# Shaping a nanobody against a 2'-5' RNA ligase

Target, a 2'-5' RNA ligase from Amycolatopsis (possibly one domain of it): MKPHEYEFGDRPWPDGKGVLQVYAPIDLTINPEAAAMVDKIRDAMDGAPVSMLDTPGLHVTLDLVADKVIEDLTQSERDDLEDALRARLADMPVYHGFAYPIAYAVGPIMDISPAGPLRTLQQAARDTIRSARGDAACTFRQAKPHMSLGYCHKPTDTDPWSRKVRQIDPAVVPLTITTVELVDVRPDNVTKELGWKPIAPPIPLRAD

Starting binder, a 112-residue nanobody (VHH): EVQLVESGGGLVQAGGSLRLSCVASGIDISNRWMAWYRQPPGNERDWVATIKPRGTKYADSVKGRFTVSRDNAKNTLYLQMNSLEPEDTATYYCWDNSRNIWGQGTLVTVSS

This is the structural model for those sequences.
Amino acid sequence: MKPHEYEFGDRPWPDGKGVLQVYAPIDLTINPEAAAMVDKIRDAMDGAPVSMLDTPGLHVTLDLVADKVIEDLTQSERDDLEDALRARLADMPVYHGFAYPIAYAVGPIMDISPAGPLRTLQQAARDTIRSARGDAACTFRQAKPHMSLGYCHKPTDTDPWSRKVRQIDPAVVPLTITTVELVDVRPDNVTKELGWKPIAPPIPLRAD
Amino acid sequence: EVQLVESGGGLVQAGGSLRLSCVASGIDISNRWMAWYRQPPGNERDWVATIKPRGTKYADSVKGRFTVSRDNAKNTLYLQMNSLEPEDTATYYCWDNSRNIWGQGTLVTVSS
Repeated sequence: MKPHEYEFGDRPWPDGKGVLQVYAPIDLTINPEAAAMVDKIRDAMDGAPVSMLDTPGLHVTLDLVADKVIEDLTQSERDDLEDALRARLADMPVYHGFAYPIAYAVGPIMDISPAGPLRTLQQAARDTIRSARGDAACTFRQAKPHMSLGYCHKPTDTDPWSRKVRQIDPAVVPLTITTVELVDVRPDNVTKELGWKPIAPPIPLRAD
Repeated sequence: EVQLVESGGGLVQAGGSLRLSCVASGIDISNRWMAWYRQPPGNERDWVATIKPRGTKYADSVKGRFTVSRDNAKNTLYLQMNSLEPEDTATYYCWDNSRNIWGQGTLVTVSS
């Protein structure tokens, strides 16, 4: 594993600044099989140079507002984006799929499949941001849908951790995602600790 | 059934003006978050202008030249394009945010 680098669109993260992002938070109280897998990944990563996310911090990143840091956004600009995002997501369905563990190059993750419905949520977030902020806000490269468990802060051989993670049984768990949130994200780019907080009430996806 | 239908495109000389129309059916456009996009030949679709419940926003490349508006009685969104440049040549699309619905587009060609 190598140290994770937090990105502000196509630029380095500005030190000490918050960046507005669109997250799908993971609620382990409705995902008991994923909760058990998260515990096993945390155990497998014991002693690794990884800053592990706590349970309230677990999420899937959908998009990032890349034109201004939060400190430079007005309340009206934040409210407009919230209103547009809430309107766009109102009829989009709750996600039902599966997650599986990987000791990835920059930290442990759970990949999520099928990716298609989450890529649709990523596109919905991107469309909303573009119509609210313009193309300059859309420089973040959206990743394959996944949930990070932690971020590497010091180079290490991946093989010992990958072997432990590969022993996790069951190897695949169901995952349900019910909400999207507009969030203030603040990493420590030295320790690779990530903190975030919502700036608005959760946006529910349409129930089955 | 929700539909957006653009019209008003055509050939125009540089410095000229056009007004594009987007007629909506199956939704009421009042107080909706809607936008105009354009796709230049051989290029990606670019954002042009947004009309919000409370105001408008424009791409820097069109600010001061283009105006987005709506006529709620006709259920129609407009894009007034003034001082047209060859770089404005594109297929123009109307878009509704909440339904994620696009029109079929109308071609604008600006000749030098």

Numbering runs sequentially along each chain, without an antibody scheme. All structures and judgments of binding here come from computation, not experiment.

The site is mostly helical, formed by the target's Asp80 to Arg88 and Asp127 to Asp135. The binder's Trp33, in CDR1, bridges these two stretches, while its framework residues Tyr37 and Trp47 lie against the target's Arg130. CDR2 reaches the target's Asp80 and Ser131 to Arg133, and CDR3 covers Ala84, Ala87, Arg88, Asp127 and Ser131. Each variant is built on the running best and compared with it, beginning with the starting binder.

## CDR2 and CDR3 along the helices

Variant 1 combines T50K and N97S. The binder's Thr50 and Asn97 hydrogen-bond to the target's backbone, at Ser131 and Ala84 respectively. Predicted affinity falls steeply, and no reliable pose emerges. Lysine may be too long for the first spot, or serine too short for the second, but the pair cannot tell us which.

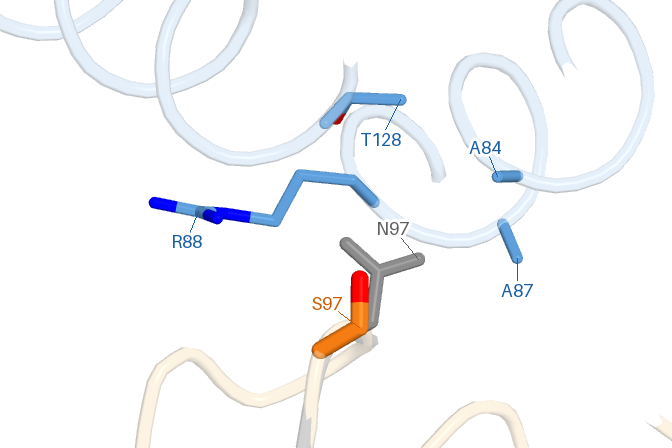
N97S laid onto the earlier pose near the target's Ala84 and Arg88, with the old side chain gray, the new one orange and target residues blue. Throughout, dashed lines are the polar contacts of just the one model drawn; the text counts only contacts that most of the models share.

Variant 2 makes R99K in CDR3, where the arginine has no steady contact with the target. Computed binding goes up, and Lys99 joins the running best. The lysine just grazes the target's Asp91. Its positive charge suits that carboxylate, but arginine is positive too, so this faint contact explains the gain only in part.

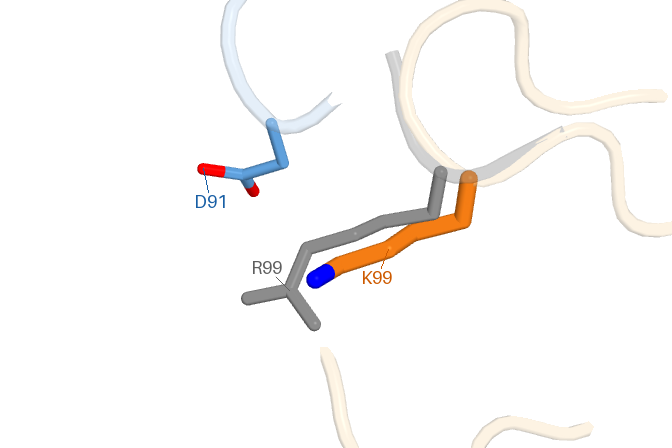
R99K beside the target's Asp91.

Variant 3 tries N100W, replacing an asparagine that rests against the target's Arg88. The modelled interaction gets much weaker, with no dependable placement of the binder. Tryptophan can stack well on arginine, but here the large ring probably lacks room.

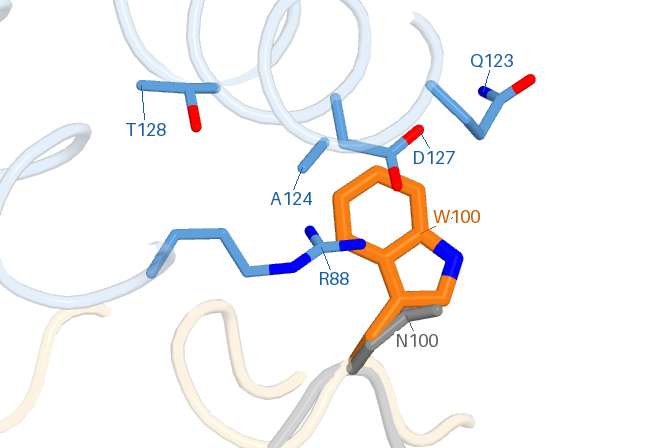
N100W laid onto the earlier pose near the target's Arg88, Ala124 and Asp127.

Variant 4 pairs N100W with W95Y. The binder's Asn100 touches the target's Arg88, and Trp95 lies against Asp127 and Ser131. Predicted affinity drops sharply and the pose is uncertain. Since N100W does this alone, we learn little about tyrosine at 95.

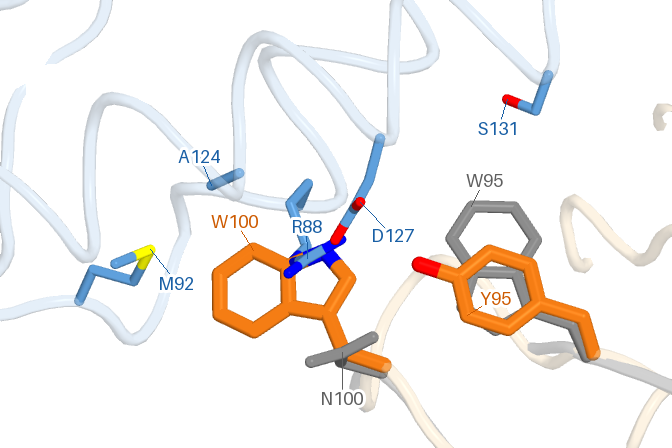
N100W and W95Y laid onto the earlier pose near the target's Arg88, Asp127 and Ser131.

Variant 5 joins W95Y to N97S, altering both the ring on the target's Asp127 and Ser131 and the hydrogen-bond partner of its Ala84. Computed binding goes far down, again without a trustworthy pose. Both side chains shrink, which could leave CDR3 poorly supported, though neither substitution is tested alone.

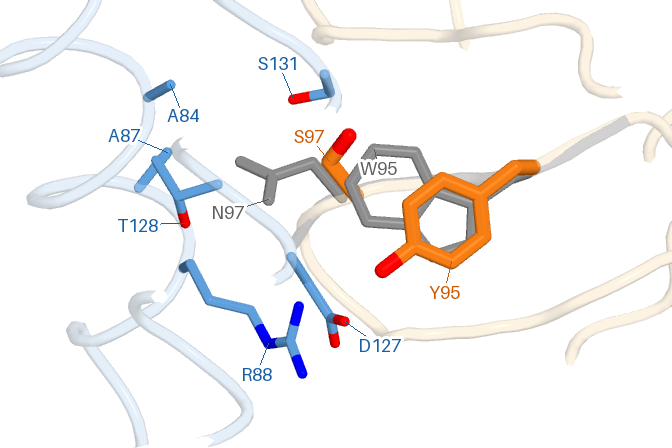
N97S and W95Y laid onto the earlier pose near the target's Ala84, Asp127 and Ser131.

Variant 6 carries K57S and S98Y. The binder's Lys57 leans on the target's Ala132, and Ser98 on Ala87. The result is a much weaker modelled interaction and no settled pose. Lost packing at 57 or crowding at 98 could be responsible.

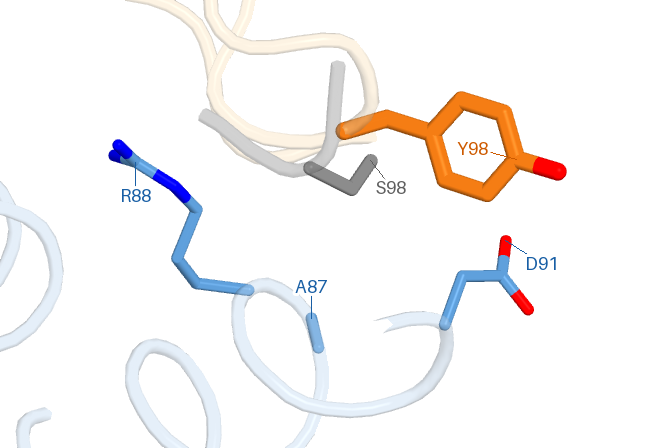
S98Y laid onto the earlier pose near the target's Ala87, Arg88 and Asp91.

## Around the target's Asp83 to Arg88

Variant 7 introduces D28T and S98A. Asp28, in CDR1, makes no lasting target contact, while Ser98 sits on the target's Ala87. Predicted affinity rises, and both substitutions are kept. Thr28 also stays clear of the target, and Ala98 still meets Ala87. A methyl group plausibly suits that nonpolar neighbor better than a hydroxyl does, but removing a negative charge near an aspartate-rich site might also help, so neither takes sole credit.

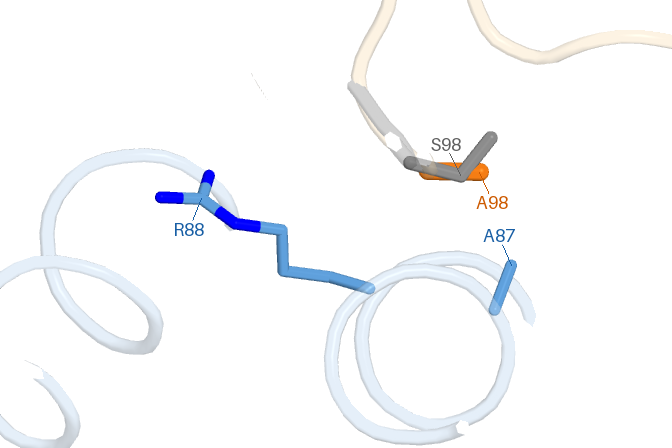
S98A beside the target's Ala87 and Arg88.

Variant 8 makes N97L, giving up the asparagine's hydrogen bond to the backbone of the target's Ala84. The modelled interaction gets stronger, and Leu97 enters the running best. Leucine packs against the target's Ala84, Arg88 and Asp127, spanning both helical stretches. Even charged residues have nonpolar carbons in their side chains, and covering these probably repays the lost bond.

The surroundings shift too. The binder's Trp33 moves its hydrogen bond from the target's Ser131 to Asp83, and Thr50 takes up packing on Ser131 as Trp47 lets go. The binder's Asp46 no longer lies near the like-charged target Asp135, although its Lys57 now approaches the target's positive Arg133.

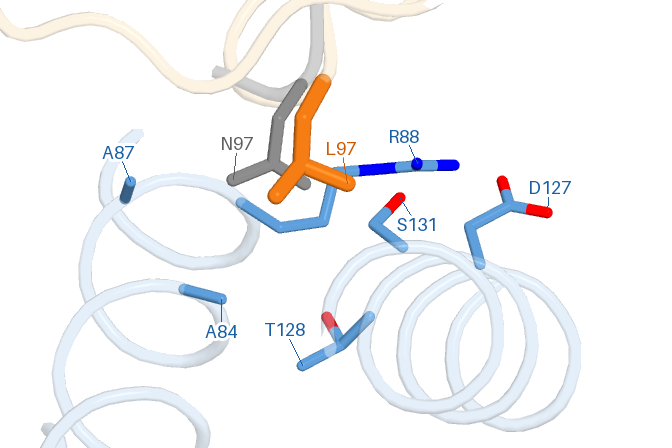
N97L among the target's Ala84, Arg88 and Asp127.

Variant 9 tests A98F, where the alanine contacts the target's Ala87. Computed binding goes down. Phenylalanine still touches Ala87, but the binder's Trp33 loses its bond to the target's Asp83, and Leu97 trades Ala84 for Thr128. The ring seems to nudge the binder out of place, which outweighs moving Lys57 away from the target's Arg133.

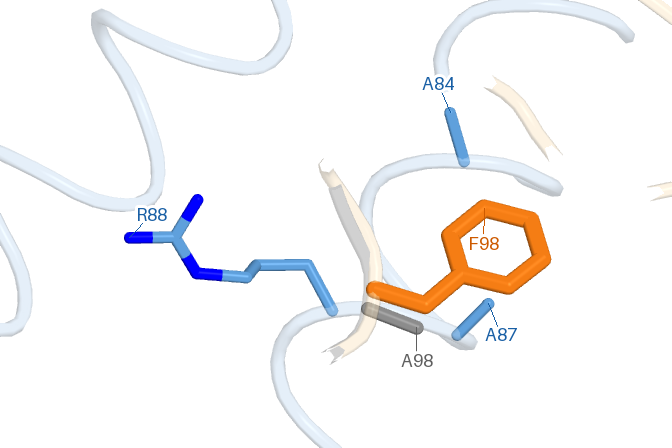
A98F beside the target's Ala84, Ala87 and Arg88.

Variant 10 brings P53Q to CDR2, where the proline only brushes the target's Asp83. Predicted affinity falls. Glutamine finds no steady partner, although the binder's Lys52 gains packing against the target's Asp80. The contacts do not explain the decline; perhaps proline's rigid ring helps hold the loop in shape.

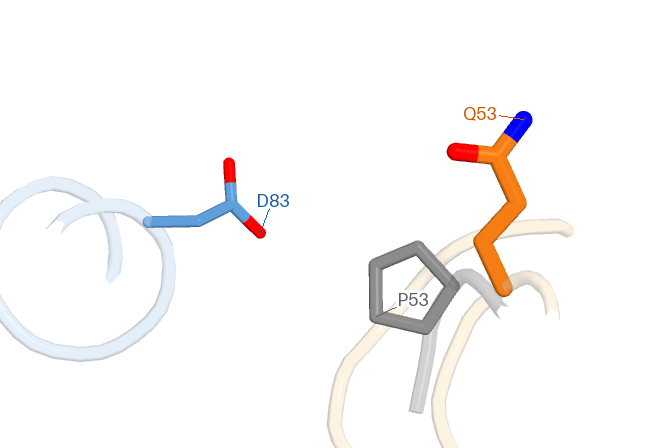
P53Q near the target's Asp83.

Variant 11 is L97I, swapping the leucine that touches the target's Ala84, Arg88 and Asp127 for its isomer. The modelled interaction becomes far weaker. Ile97 packs on the target's Arg88 and Thr128 and forms a backbone hydrogen bond with Arg88, but it misses Ala84 and Asp127, and the binder's Trp33 comes off Ser131. Isoleucine branches closer to the backbone, so shape appears to matter here even when size and hydrophobicity match.

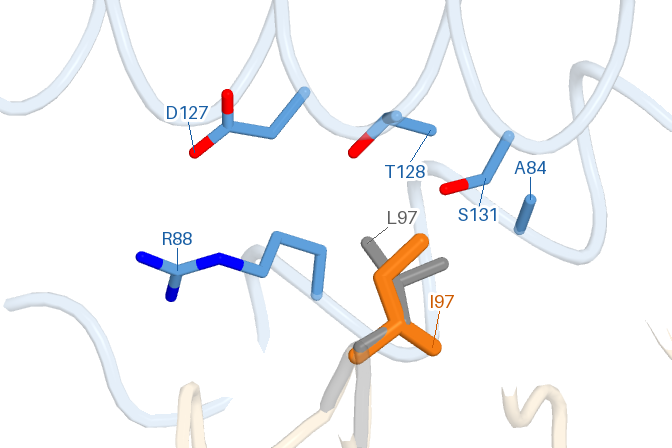
L97I among the target's Ala84, Arg88, Asp127 and Thr128.

Variant 12 puts an aromatic ring in the same space between the target's Ala84, Arg88 and Asp127, with L97F. Computed binding plunges, and the binder has no convincing pose. Phenylalanine is probably too broad and rigid for the gap.

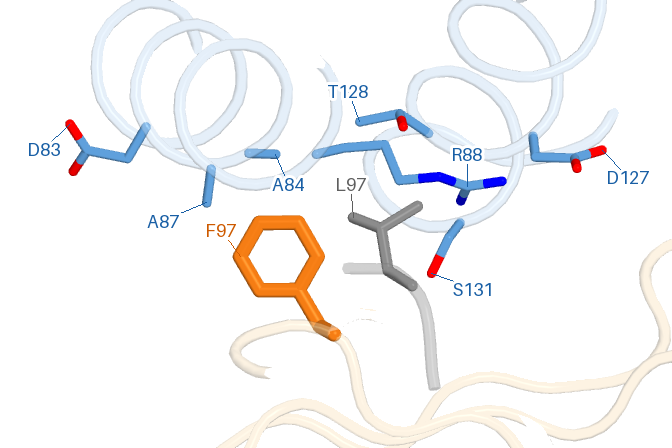
L97F near the target's Ala84, Arg88 and Asp127.

Variant 13 applies A98W to the alanine facing the target's Ala87. Predicted affinity falls a long way. Tryptophan keeps that contact, and as with phenylalanine, the binder's Trp33 loses its bond to the target's Asp83 while Lys57 draws away from Arg133. The larger ring costs more, which suggests that bulk at 98 disturbs how the binder sits.

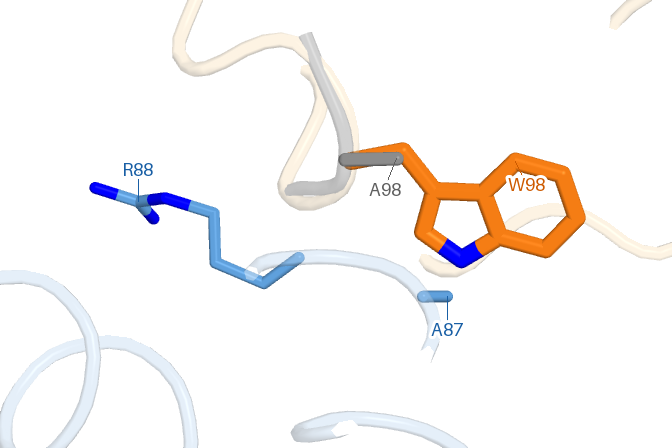
A98W beside the target's Ala87 and Arg88.

Variant 14, L97D, places a charge where leucine contacts the target's Ala84, Arg88 and Asp127. The modelled interaction weakens greatly and no pose can be trusted. Aspartate might pair with Arg88, but it would also be partly buried near the negative Asp127. Asparagine, similar in shape but neutral, supports a pose here, so charge is the likely problem.

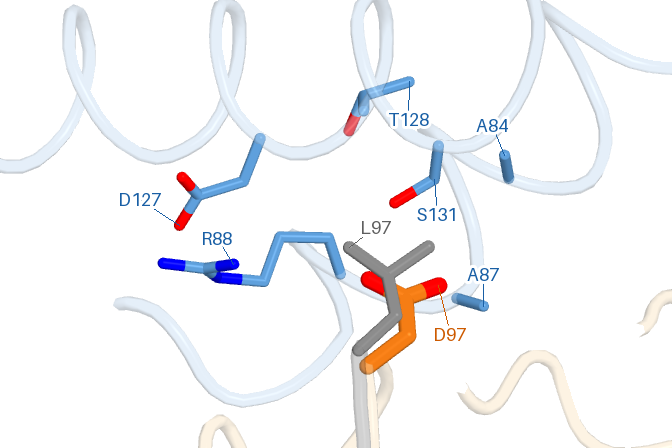
L97D laid onto the earlier pose near the target's Ala84, Arg88 and Asp127.

## Trp33 and CDR2 around the target's Ser131

Variant 15 combines W33F and L97I. The binder's Trp33 covers the target's Asp80, Ala84, Ser131 and Ala132 and hydrogen-bonds to Asp83, while Leu97 meets Ala84, Arg88 and Asp127. Computed binding goes down sharply, leaving no credible pose. Phenylalanine is smaller than tryptophan and lacks its hydrogen-bonding NH, but L97I is already costly alone, so the share due to W33F is unclear.

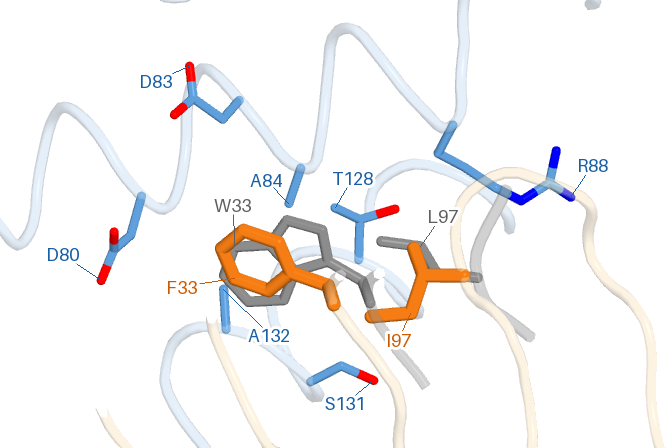
W33F and L97I near the target's Asp80, Asp83, Ala84, Arg88 and Ser131.

Variant 16 makes T50L and K57F. The binder's Thr50 packs against the target's Ser131 and bonds to its backbone, and Lys57 lies against the like-charged Arg133. Predicted affinity is far lower and the pose is unresolved. Leucine cannot replace threonine's hydroxyl, and either larger hydrophobic group might crowd the helix; the two effects cannot be separated.

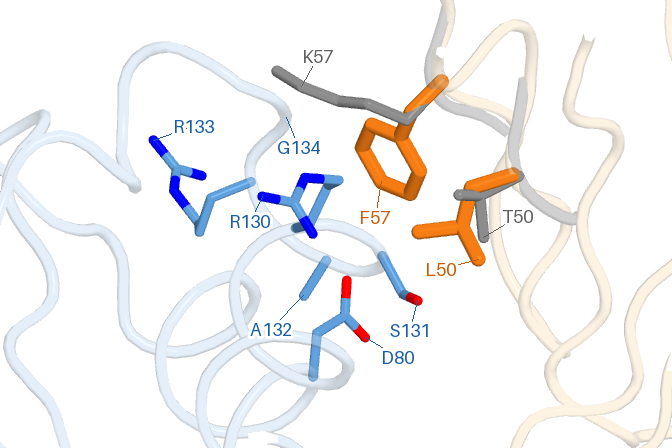
K57F and T50L laid onto the earlier pose near the target's Ser131, Ala132 and Arg133.

Variant 17 couples T50S with A98I, changing the threonine bonded to the target's Ser131 and the alanine on its Ala87. The modelled interaction gets much weaker. Ser50 keeps the hydrogen bond but loses the packing, and Ile98 still touches Ala87. The binder's Leu97 leaves the target's Asp127, Lys99 loses the salt bridge it now makes with Asp91 in the running best, and Trp33 bonds to Ser131 instead of Asp83. The binder's Asp46 also returns near the target's Asp135, though Lys52 gains packing on Asp80. Bulk at 98 would fit the earlier pattern, but the missing methyl at 50 may contribute.

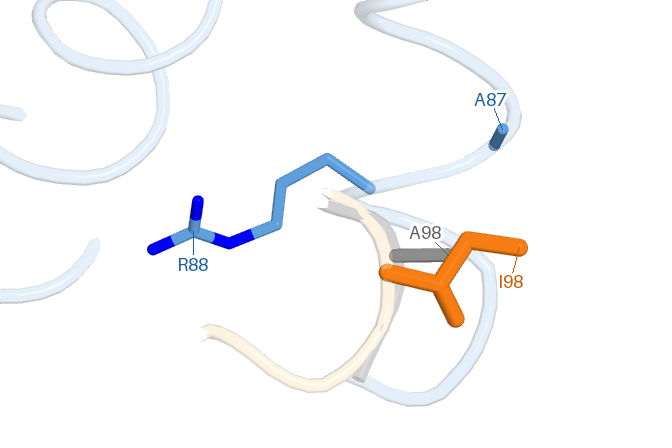
A98I beside the target's Ala87 and Arg88.

Variant 18 tries K57I, replacing the lysine that lies against the target's positive Arg133. Computed binding stays about level, and the running best is unchanged. Isoleucine removes the like-charge pairing and packs on the target's Ala132 and Arg133. That repulsion may simply be mild, since long, flexible side chains can turn their charges toward water.

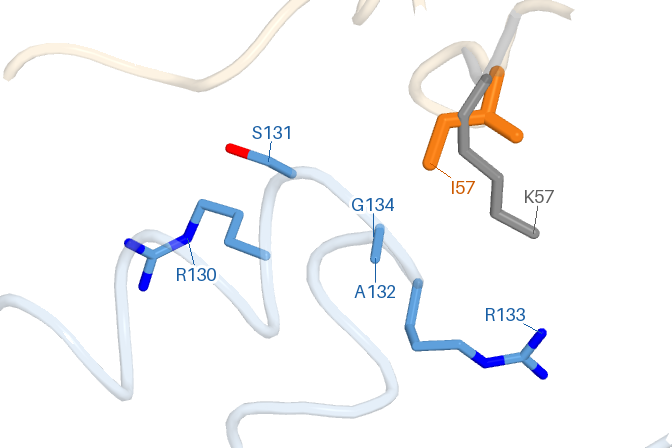
K57I beside the target's Ala132 and Arg133.

## What this target wants from a binder

The best design overall is variant 8, which carries D28T, N97L, S98A and R99K. Its predicted affinity is far above that of the starting binder, and its interface is modelled with confidence.

Final sequence: EVQLVESGGGLVQAGGSLRLSCVASGITISNRWMAWYRQPPGNERDWVATIKPRGTKYADSVKGRFTVSRDNAKNTLYLQMNSLEPEDTATYYCWDLAKNIWGQGTLVTVSS

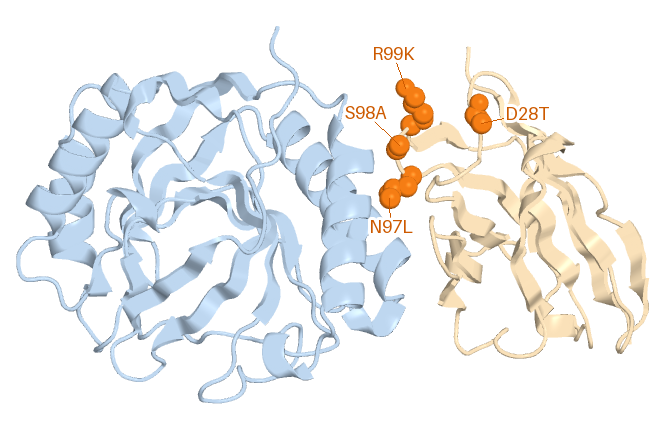
The whole final complex, with the target pale blue, the binder pale orange and the side chains that differ from the start as orange spheres.

The predictions favor a closely fitted CDR3. Position 97 does best with leucine, nestled among the target's Ala84, Arg88 and Asp127. Position 98 prefers a small side chain such as alanine against the target's Ala87, and lysine at 99 supplies a salt bridge to Asp91. The binder's Trp95 and Asn100 flank them, on the target's Asp127 and Arg88 respectively.

Elsewhere, the favored model keeps the binder's Trp33 across both helical stretches and bonded to the target's Asp83, Thr50 bonded to the backbone of Ser131, and Lys52 paired with Asp80. Framework Tyr37 and Trp47 cover the target's Arg130. These roles rest mainly on modelled contacts, as positions 33, 50 and 95 change only in pairs, and 37, 47 and 52 never change. Position 53 prefers proline to glutamine, while 57 accepts lysine or isoleucine.

The predictions argue against isoleucine, phenylalanine or aspartate at 97, large rings at 98 and tryptophan at 100. On this helical surface, they reward a side chain that fills the available space without displacing its neighbors.